Q: The target is a DUF3284 domain-containing protein from Lactobacillales, possibly just one domain of it: MKVEKKLNTSAENFYDKMMDSVIFDVRKATGKSITRKQLKNLTYVKQFSKNSSAKIVIEELVENRIYQFKTSTSRNEFVVRYEITPIDENKCQVIYNENMKSFGFMQQMNDMLLGIMLGFFRKRQFGKMLENMASAN

The starting design is a 70-residue minibinder: DDVEDVIKSALKKVILAIKPDDTDEKIFDKIKKIFEDAGFEDNADDIAELVSVALWRLPPDYPKYIKALV

Structure prediction before any mutation:
């Protein structure tokens, strides 16, 4: 899925909110409070049930411009990339790209679930969610 | 398709059930319970993993904003 959205917030503010969200996630997952400098090339694990965990790899950070990460489980992998372009001091454009893979027995169930989830996470609704995050200050 | 409609209904219930302060584990448990109740008992863990991973495409504080998807 690819989503392009113009936001009424600066590139710096949007990137800052994204990094704050990631730092919050790392603290919840690991108990560690880390700085933005420590996010570069970070790998951390999210345990979300007794038998399920995910490995998150922050693959690329370019300040105020690029955020890319990979999430992996034994059955699923996805890569997400945000590209942020300033329009002016108060506006930016965000380009969102994702690629998702599923493995093994879940392949048939995954294809049906993905098709239905794409109906719920349509480009318009995802863009609205990014606007809400950007304006939540 | 009746199966598709059941899955759509279950996913809408998931989105409406997520609260801003829910942990990833709480969200996983909610997804699992909803899909068990919808008749997917044998696959509920696998479905909850898939849906959880799909939700993490969103910013990590997504529980605050997810209602915009419905």

How does it sit on the target?

A: Binder helix 1 lies along a hydrophobic stretch that includes target Ile116 and Phe120, while helix 2 meets target Lys46 and Phe48. Helix 3 runs between the target's strands and helices, its Arg57 forming a salt bridge with target Glu98. The following loop and helix 4 reach target Ser21, Met133 and their neighbors. All structures here are modeled, so every effect on binding is a prediction rather than a measurement. The best design so far serves as the template for each new one.

Q: What does Ile7Tyr + Lys8Tyr + Asn43Tyr do to the binder?

A: Predicted binding is essentially unchanged, and the starting design remains the template. In helix 1, Tyr7 trades target Met112 and Leu113 for Met117, and Tyr8 hydrogen-bonds to the backbone of target Gly119. Loop residue Tyr43 reaches target Phe105. Other helix 1 contacts disappear, perhaps offsetting these gains.

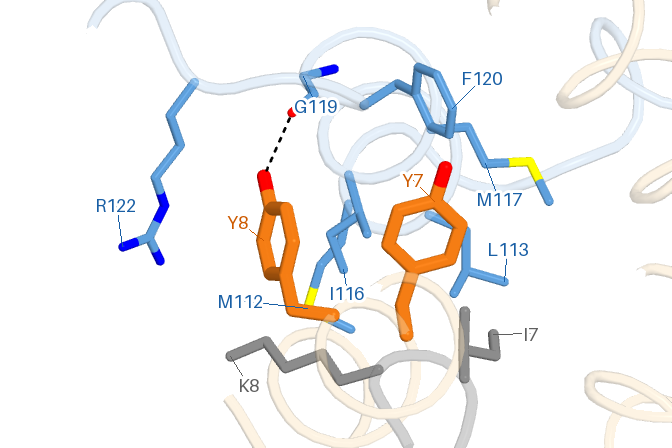
Ile7Tyr and Lys8Tyr near target Ile116, Met117 and Gly119, with old side chains gray, new ones orange and target residues blue. The close-ups each come from a single predicted structure, whose polar contacts are dashed; the description keeps to bonds found in a majority of the models.

Q: What about Trp56His, in helix 3?

A: This design is expected to be a stronger binder and becomes the template. Histidine keeps tryptophan's contacts with target Lys46 and Thr71, and exchanges target Phe48 and Ala54 for Ile56 and Phe69. Binder Asp24 and Val53 now reach that Phe48. A smaller, more polar side chain may fit better beside the charged lysine.

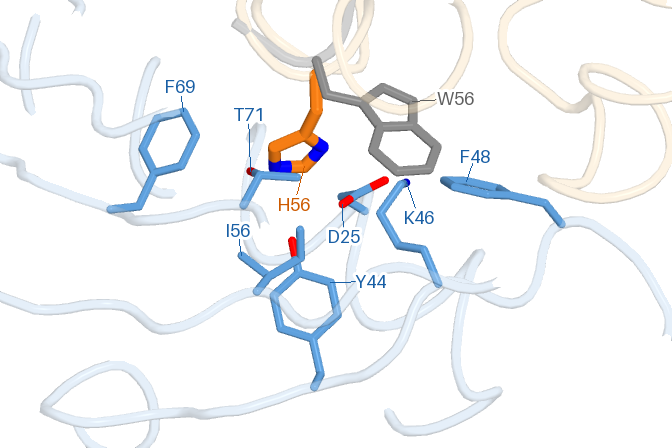
Trp56His among target Lys46, Phe48, Ile56, Phe69 and Thr71.

Q: How does Glu25Pro + Asp46Gln + Glu49Trp fare?

A: Predicted binding is reduced, so the template stays. Pro25 only grazes target Phe48, and neutral Gln46 gives up the salt bridge to target Arg75. Trp49 spreads over target Phe48 and Arg75, replacing a hydrogen bond to target Ser52 with one to the Ser53 backbone. The lost charge pair could matter, but no mutation is isolated.

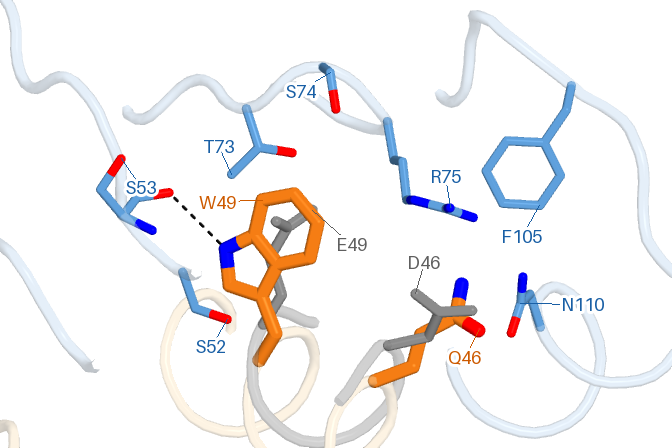
Glu49Trp and Asp46Gln beside target Ser52, Ser53, Thr73 and Arg75.

Q: And Pro59Phe, in the loop after helix 3?

A: Predicted binding is improved, and Phe59 is carried forward. Like proline, it touches target Met18 and Met133, but it meets Ser21 in place of Met129. Binder Leu58 also gains a backbone hydrogen bond to target Tyr82. Flexible methionines accommodate aromatic rings well, and removing proline may let the loop settle differently.

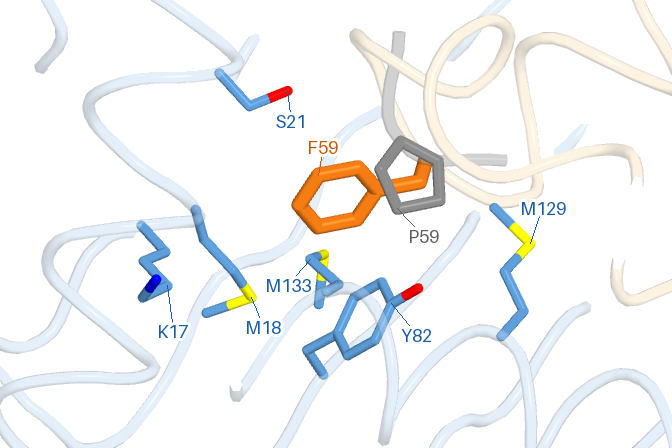
Pro59Phe with target Met18, Ser21, Met129 and Met133.

Q: What happens with Tyr65Leu, in helix 4?

A: The result is expected to be a weaker binder, so Tyr65 stays. Tyrosine lies across target Met129, Asn132, Met133 and Ala136, whereas leucine just brushes Met129. Being hydrophobic seems insufficient here, and the ring's reach probably counts.

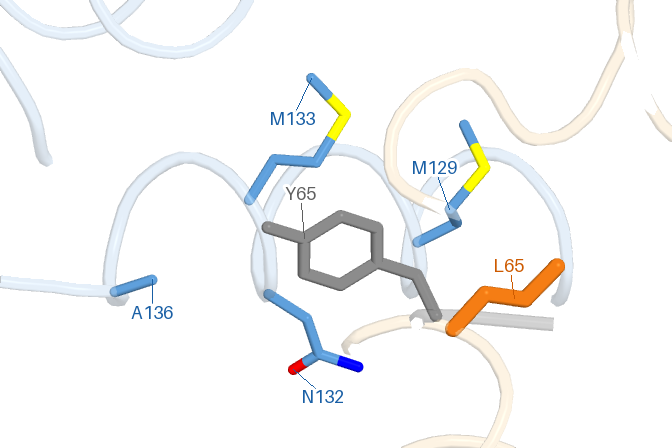
Tyr65Leu facing target Met129, Asn132, Met133 and Ala136.

Q: What is the effect of Glu25Arg, in helix 2?

A: It reduces predicted binding and is dropped. Glutamate rests against target Phe48, while arginine shifts to Ser49. Elsewhere, binder His56 loses a hydrogen bond to target Asp25, and binder Pro60 leaves target Ser21, so the cost may be spread across the interface.

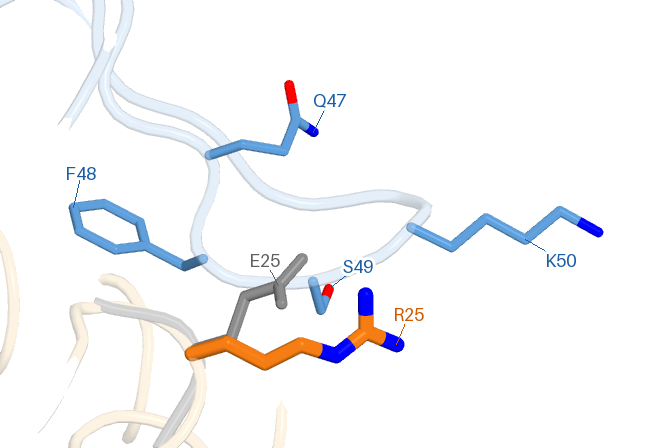
Glu25Arg near target Phe48 and Ser49.

Q: How about Asp22Glu + Asp24Pro + Leu69Glu?

A: Predicted binding is greatly reduced, and the template is retained. Binder position 22 loses its backbone hydrogen bond to target Lys28, and Pro24 cannot keep the salt bridge to target Lys46. In helix 4, Glu69 abandons target Phe121 and Met129, a nonpolar surface better suited to leucine than to a charge. Any of these could contribute.

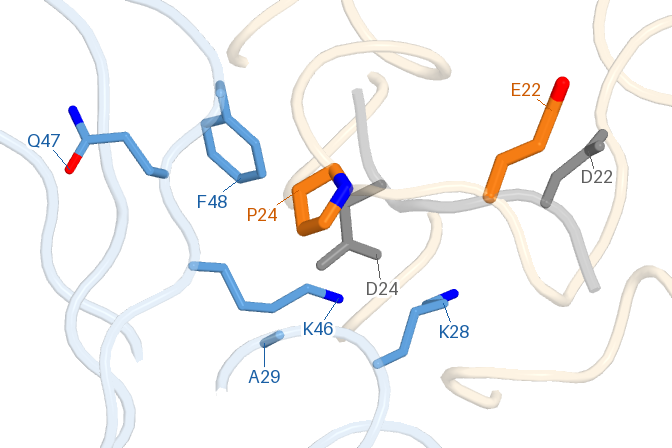
Asp24Pro and Asp22Glu beside target Lys28, Ala29, Lys46 and Phe48.

Q: What comes of Ile15Val + Asp24Arg + Asp61Arg?

A: This is expected to be a much weaker binder and is set aside. In the template, Ile15 touches target Phe120, Asp24 pairs with target Lys46, and Asp61 makes a backbone hydrogen bond with target Ser21. The new design cannot be placed reliably, so its contacts offer no explanation. Repulsion between binder Arg24 and target Lys46 is only a possibility.

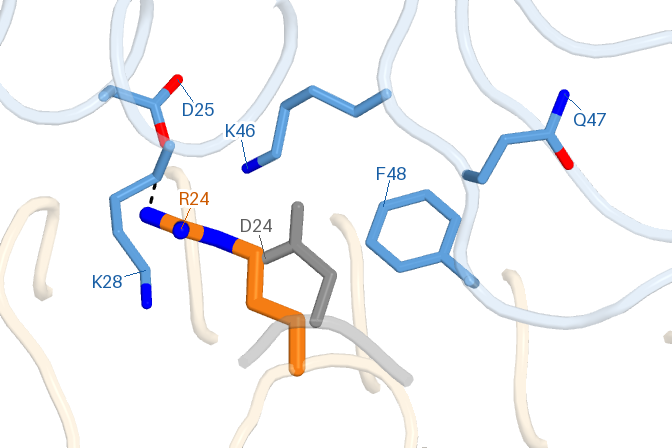
Asp24Arg with target Asp25, Lys28, Lys46 and Phe48.

Q: What if His56Gln is introduced?

A: Predicted binding stays about level, and histidine is kept. Glutamine preserves the contacts with target Lys46 and Ile56 and adds Thr71, but lacks histidine's hydrogen bond to target Asp25. That bond therefore looks dispensable. Moderate size and polarity, which set both residues apart from tryptophan, may matter more.

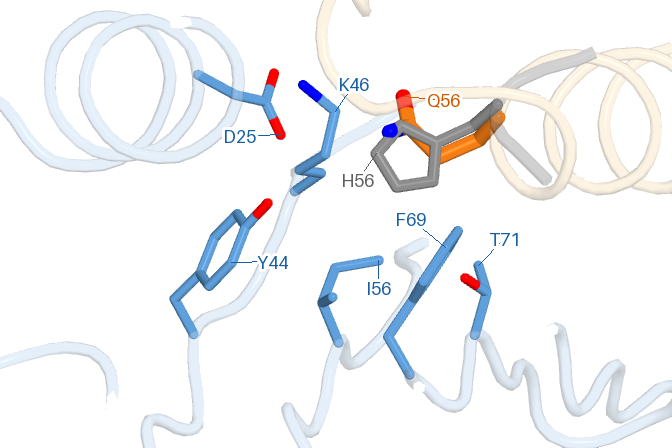
His56Gln among target Asp25, Lys46, Ile56 and Thr71.

Q: And Thr23Ser, in the loop before helix 2?

A: There is no appreciable change in predicted binding, so the template stands. Threonine only skims target Lys28, and serine has no lasting contact. The missing methyl group apparently contributes little.

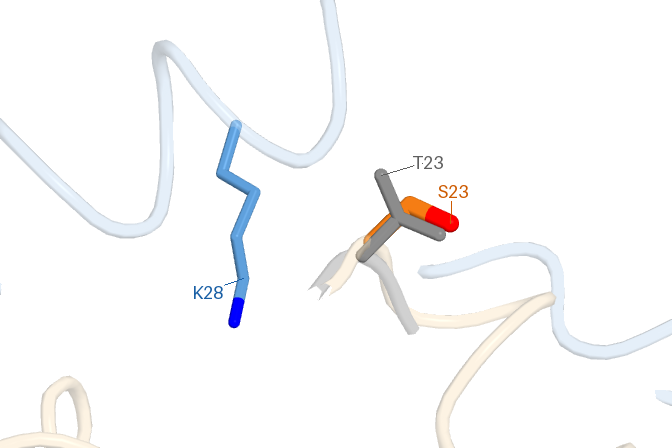
Thr23Ser near target Lys28.

Q: Where does Glu25Lys + Ala54Gly + Val70Leu lead?

A: Predicted binding is improved, and all three mutations enter the template. Lys25 has only slight contact with target Phe48, and Gly54 with target Met117, in both cases less than before. At the binder's end, valine merely grazed target Phe120, while Leu70 makes a backbone hydrogen bond with target Gln125. That bond may help, but the credit cannot be assigned to any single mutation.

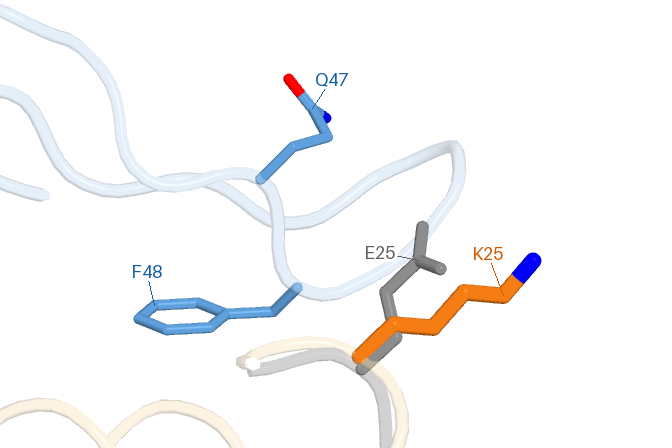
Glu25Lys beside target Gln47 and Phe48.

Q: What does Asp24Asn + Asp46Glu + Ile47Ser give?

A: It is expected to be a weaker binder and is not kept. Asn24 escapes the like charge of target Asp25 but forfeits the salt bridge to target Lys46. Glu46 still pairs with target Arg75. Ser47 swaps hydrophobic contact with target Leu113 for a hydrogen bond to Asn110. The new polar contacts seemingly fail to repay the losses.

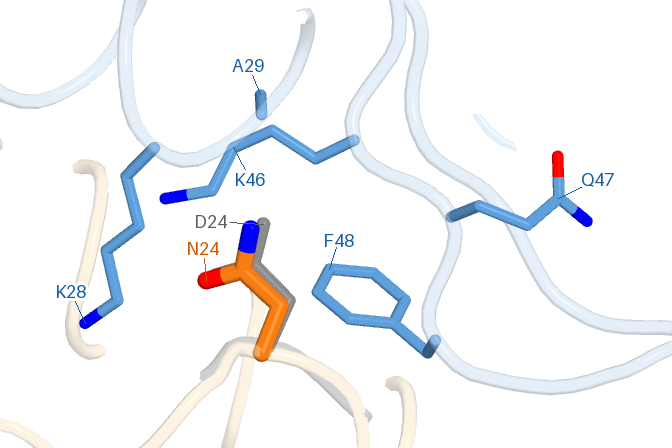
Asp24Asn near target Lys28, Lys46 and Phe48.

Q: How does Glu4Asp, in helix 1, compare?

A: Predicted binding is effectively unchanged, and Glu4 remains. Either acid touches target Ile116, suggesting that the extra length is unimportant.

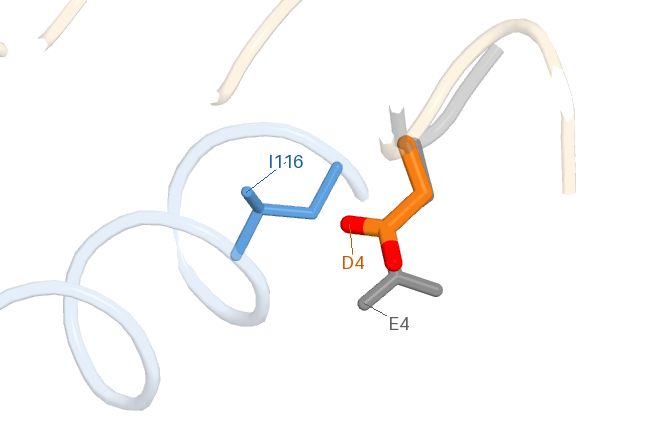
Glu4Asp next to target Ile116.

Q: What about Gly54Gln + Asp61Leu + Tyr65Ile?

A: Predicted binding is sharply reduced, leaving the template as it is. Gln54 reaches target Phe78, but Leu61 loses aspartate's hold on target Ser21 and Phe24. Ile65 keeps target Met129 while giving up Asn132 and Met133. This echoes Tyr65Leu, although the other mutations may share the blame.

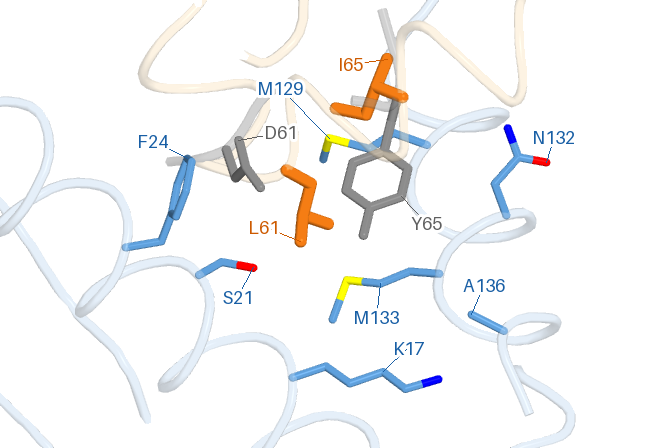
Tyr65Ile and Asp61Leu with target Ser21, Phe24, Met129, Asn132 and Met133.

Q: What follows from Lys25Leu?

A: A weaker binder is expected, so Lys25 stays. Leucine sits against target Phe48 more fully than lysine does, so the contacts do not explain this result.

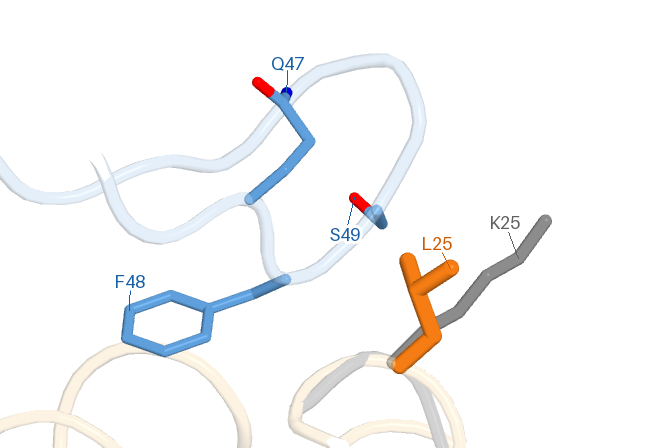
Lys25Leu beside target Gln47, Phe48 and Ser49.

Q: And Lys8Arg + Lys12Gln + Leu69Glu?

A: This design is expected to be a far weaker binder and is discarded. Arg8 keeps target Ile116 but loses Phe120, which Gln12 still touches. Glu69 leaves target Phe121, Gln125 and Met129 for contact with Lys128 and a hydrogen bond to Asn132. Both designs containing Leu69Glu fare very poorly, which casts suspicion on the lost hydrophobic contact, though neither tests it alone.

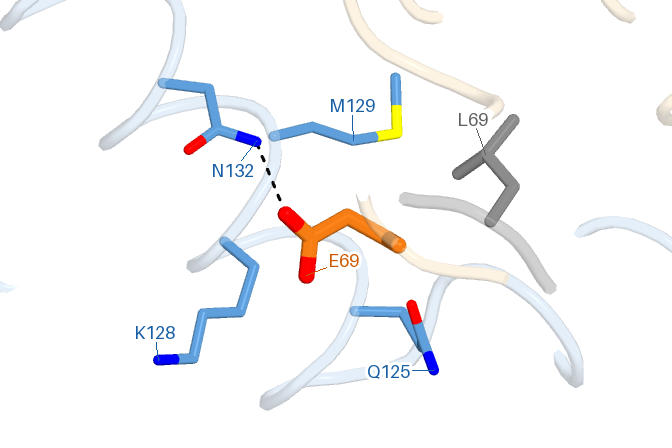
Leu69Glu, with the old binder laid onto the new pose, near target Gln125, Lys128, Met129 and Asn132.

Q: Which design is best overall?

A: It carries Glu25Lys + Ala54Gly + Trp56His + Pro59Phe + Val70Leu, and its predicted binding is greatly improved over the start, with a confidently modeled interface.

Its sequence is: DDVEDVIKSALKKVILAIKPDDTDKKIFDKIKKIFEDAGFEDNADDIAELVSVGLHRLFPDYPKYIKALL

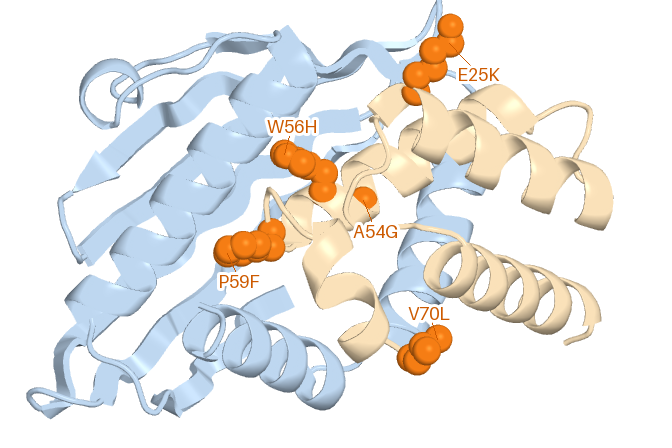
The whole final complex, with the target pale blue, the binder pale orange and side chains that differ from the start as orange spheres.

Q: What does this target want from a binder?

A: The predictions favor a broad hydrophobic interface supported by charge pairs. Binder Ile7, Leu11, Ile15, Ile47 and Leu50 cover the target's nonpolar stretch from Leu113 to Phe121. Binder Asp24, Asp46 and Arg57 pair with target Lys46, Arg75 and Glu98, respectively, though none of these bridges is tested alone.

The clearest preferences come from single mutations in the binder: a medium-sized polar residue such as histidine or glutamine at 56, phenylalanine over proline at 59, and tyrosine over leucine at 65, with both favored rings lying against target methionines. Combined mutations suggest, less firmly, keeping leucine at 69 and aspartate at 24 and 61. Lys25, Gly54 and Leu70 are favored as a set, while positions 4 and 23 tolerate conservative changes.

The predictions argue against tryptophan at binder position 56, branched aliphatic residues at 65, arginine or leucine at 25, and probably glutamate at 69. An added contact is no guarantee of better predicted binding, especially when existing packing or a salt bridge is lost along the way.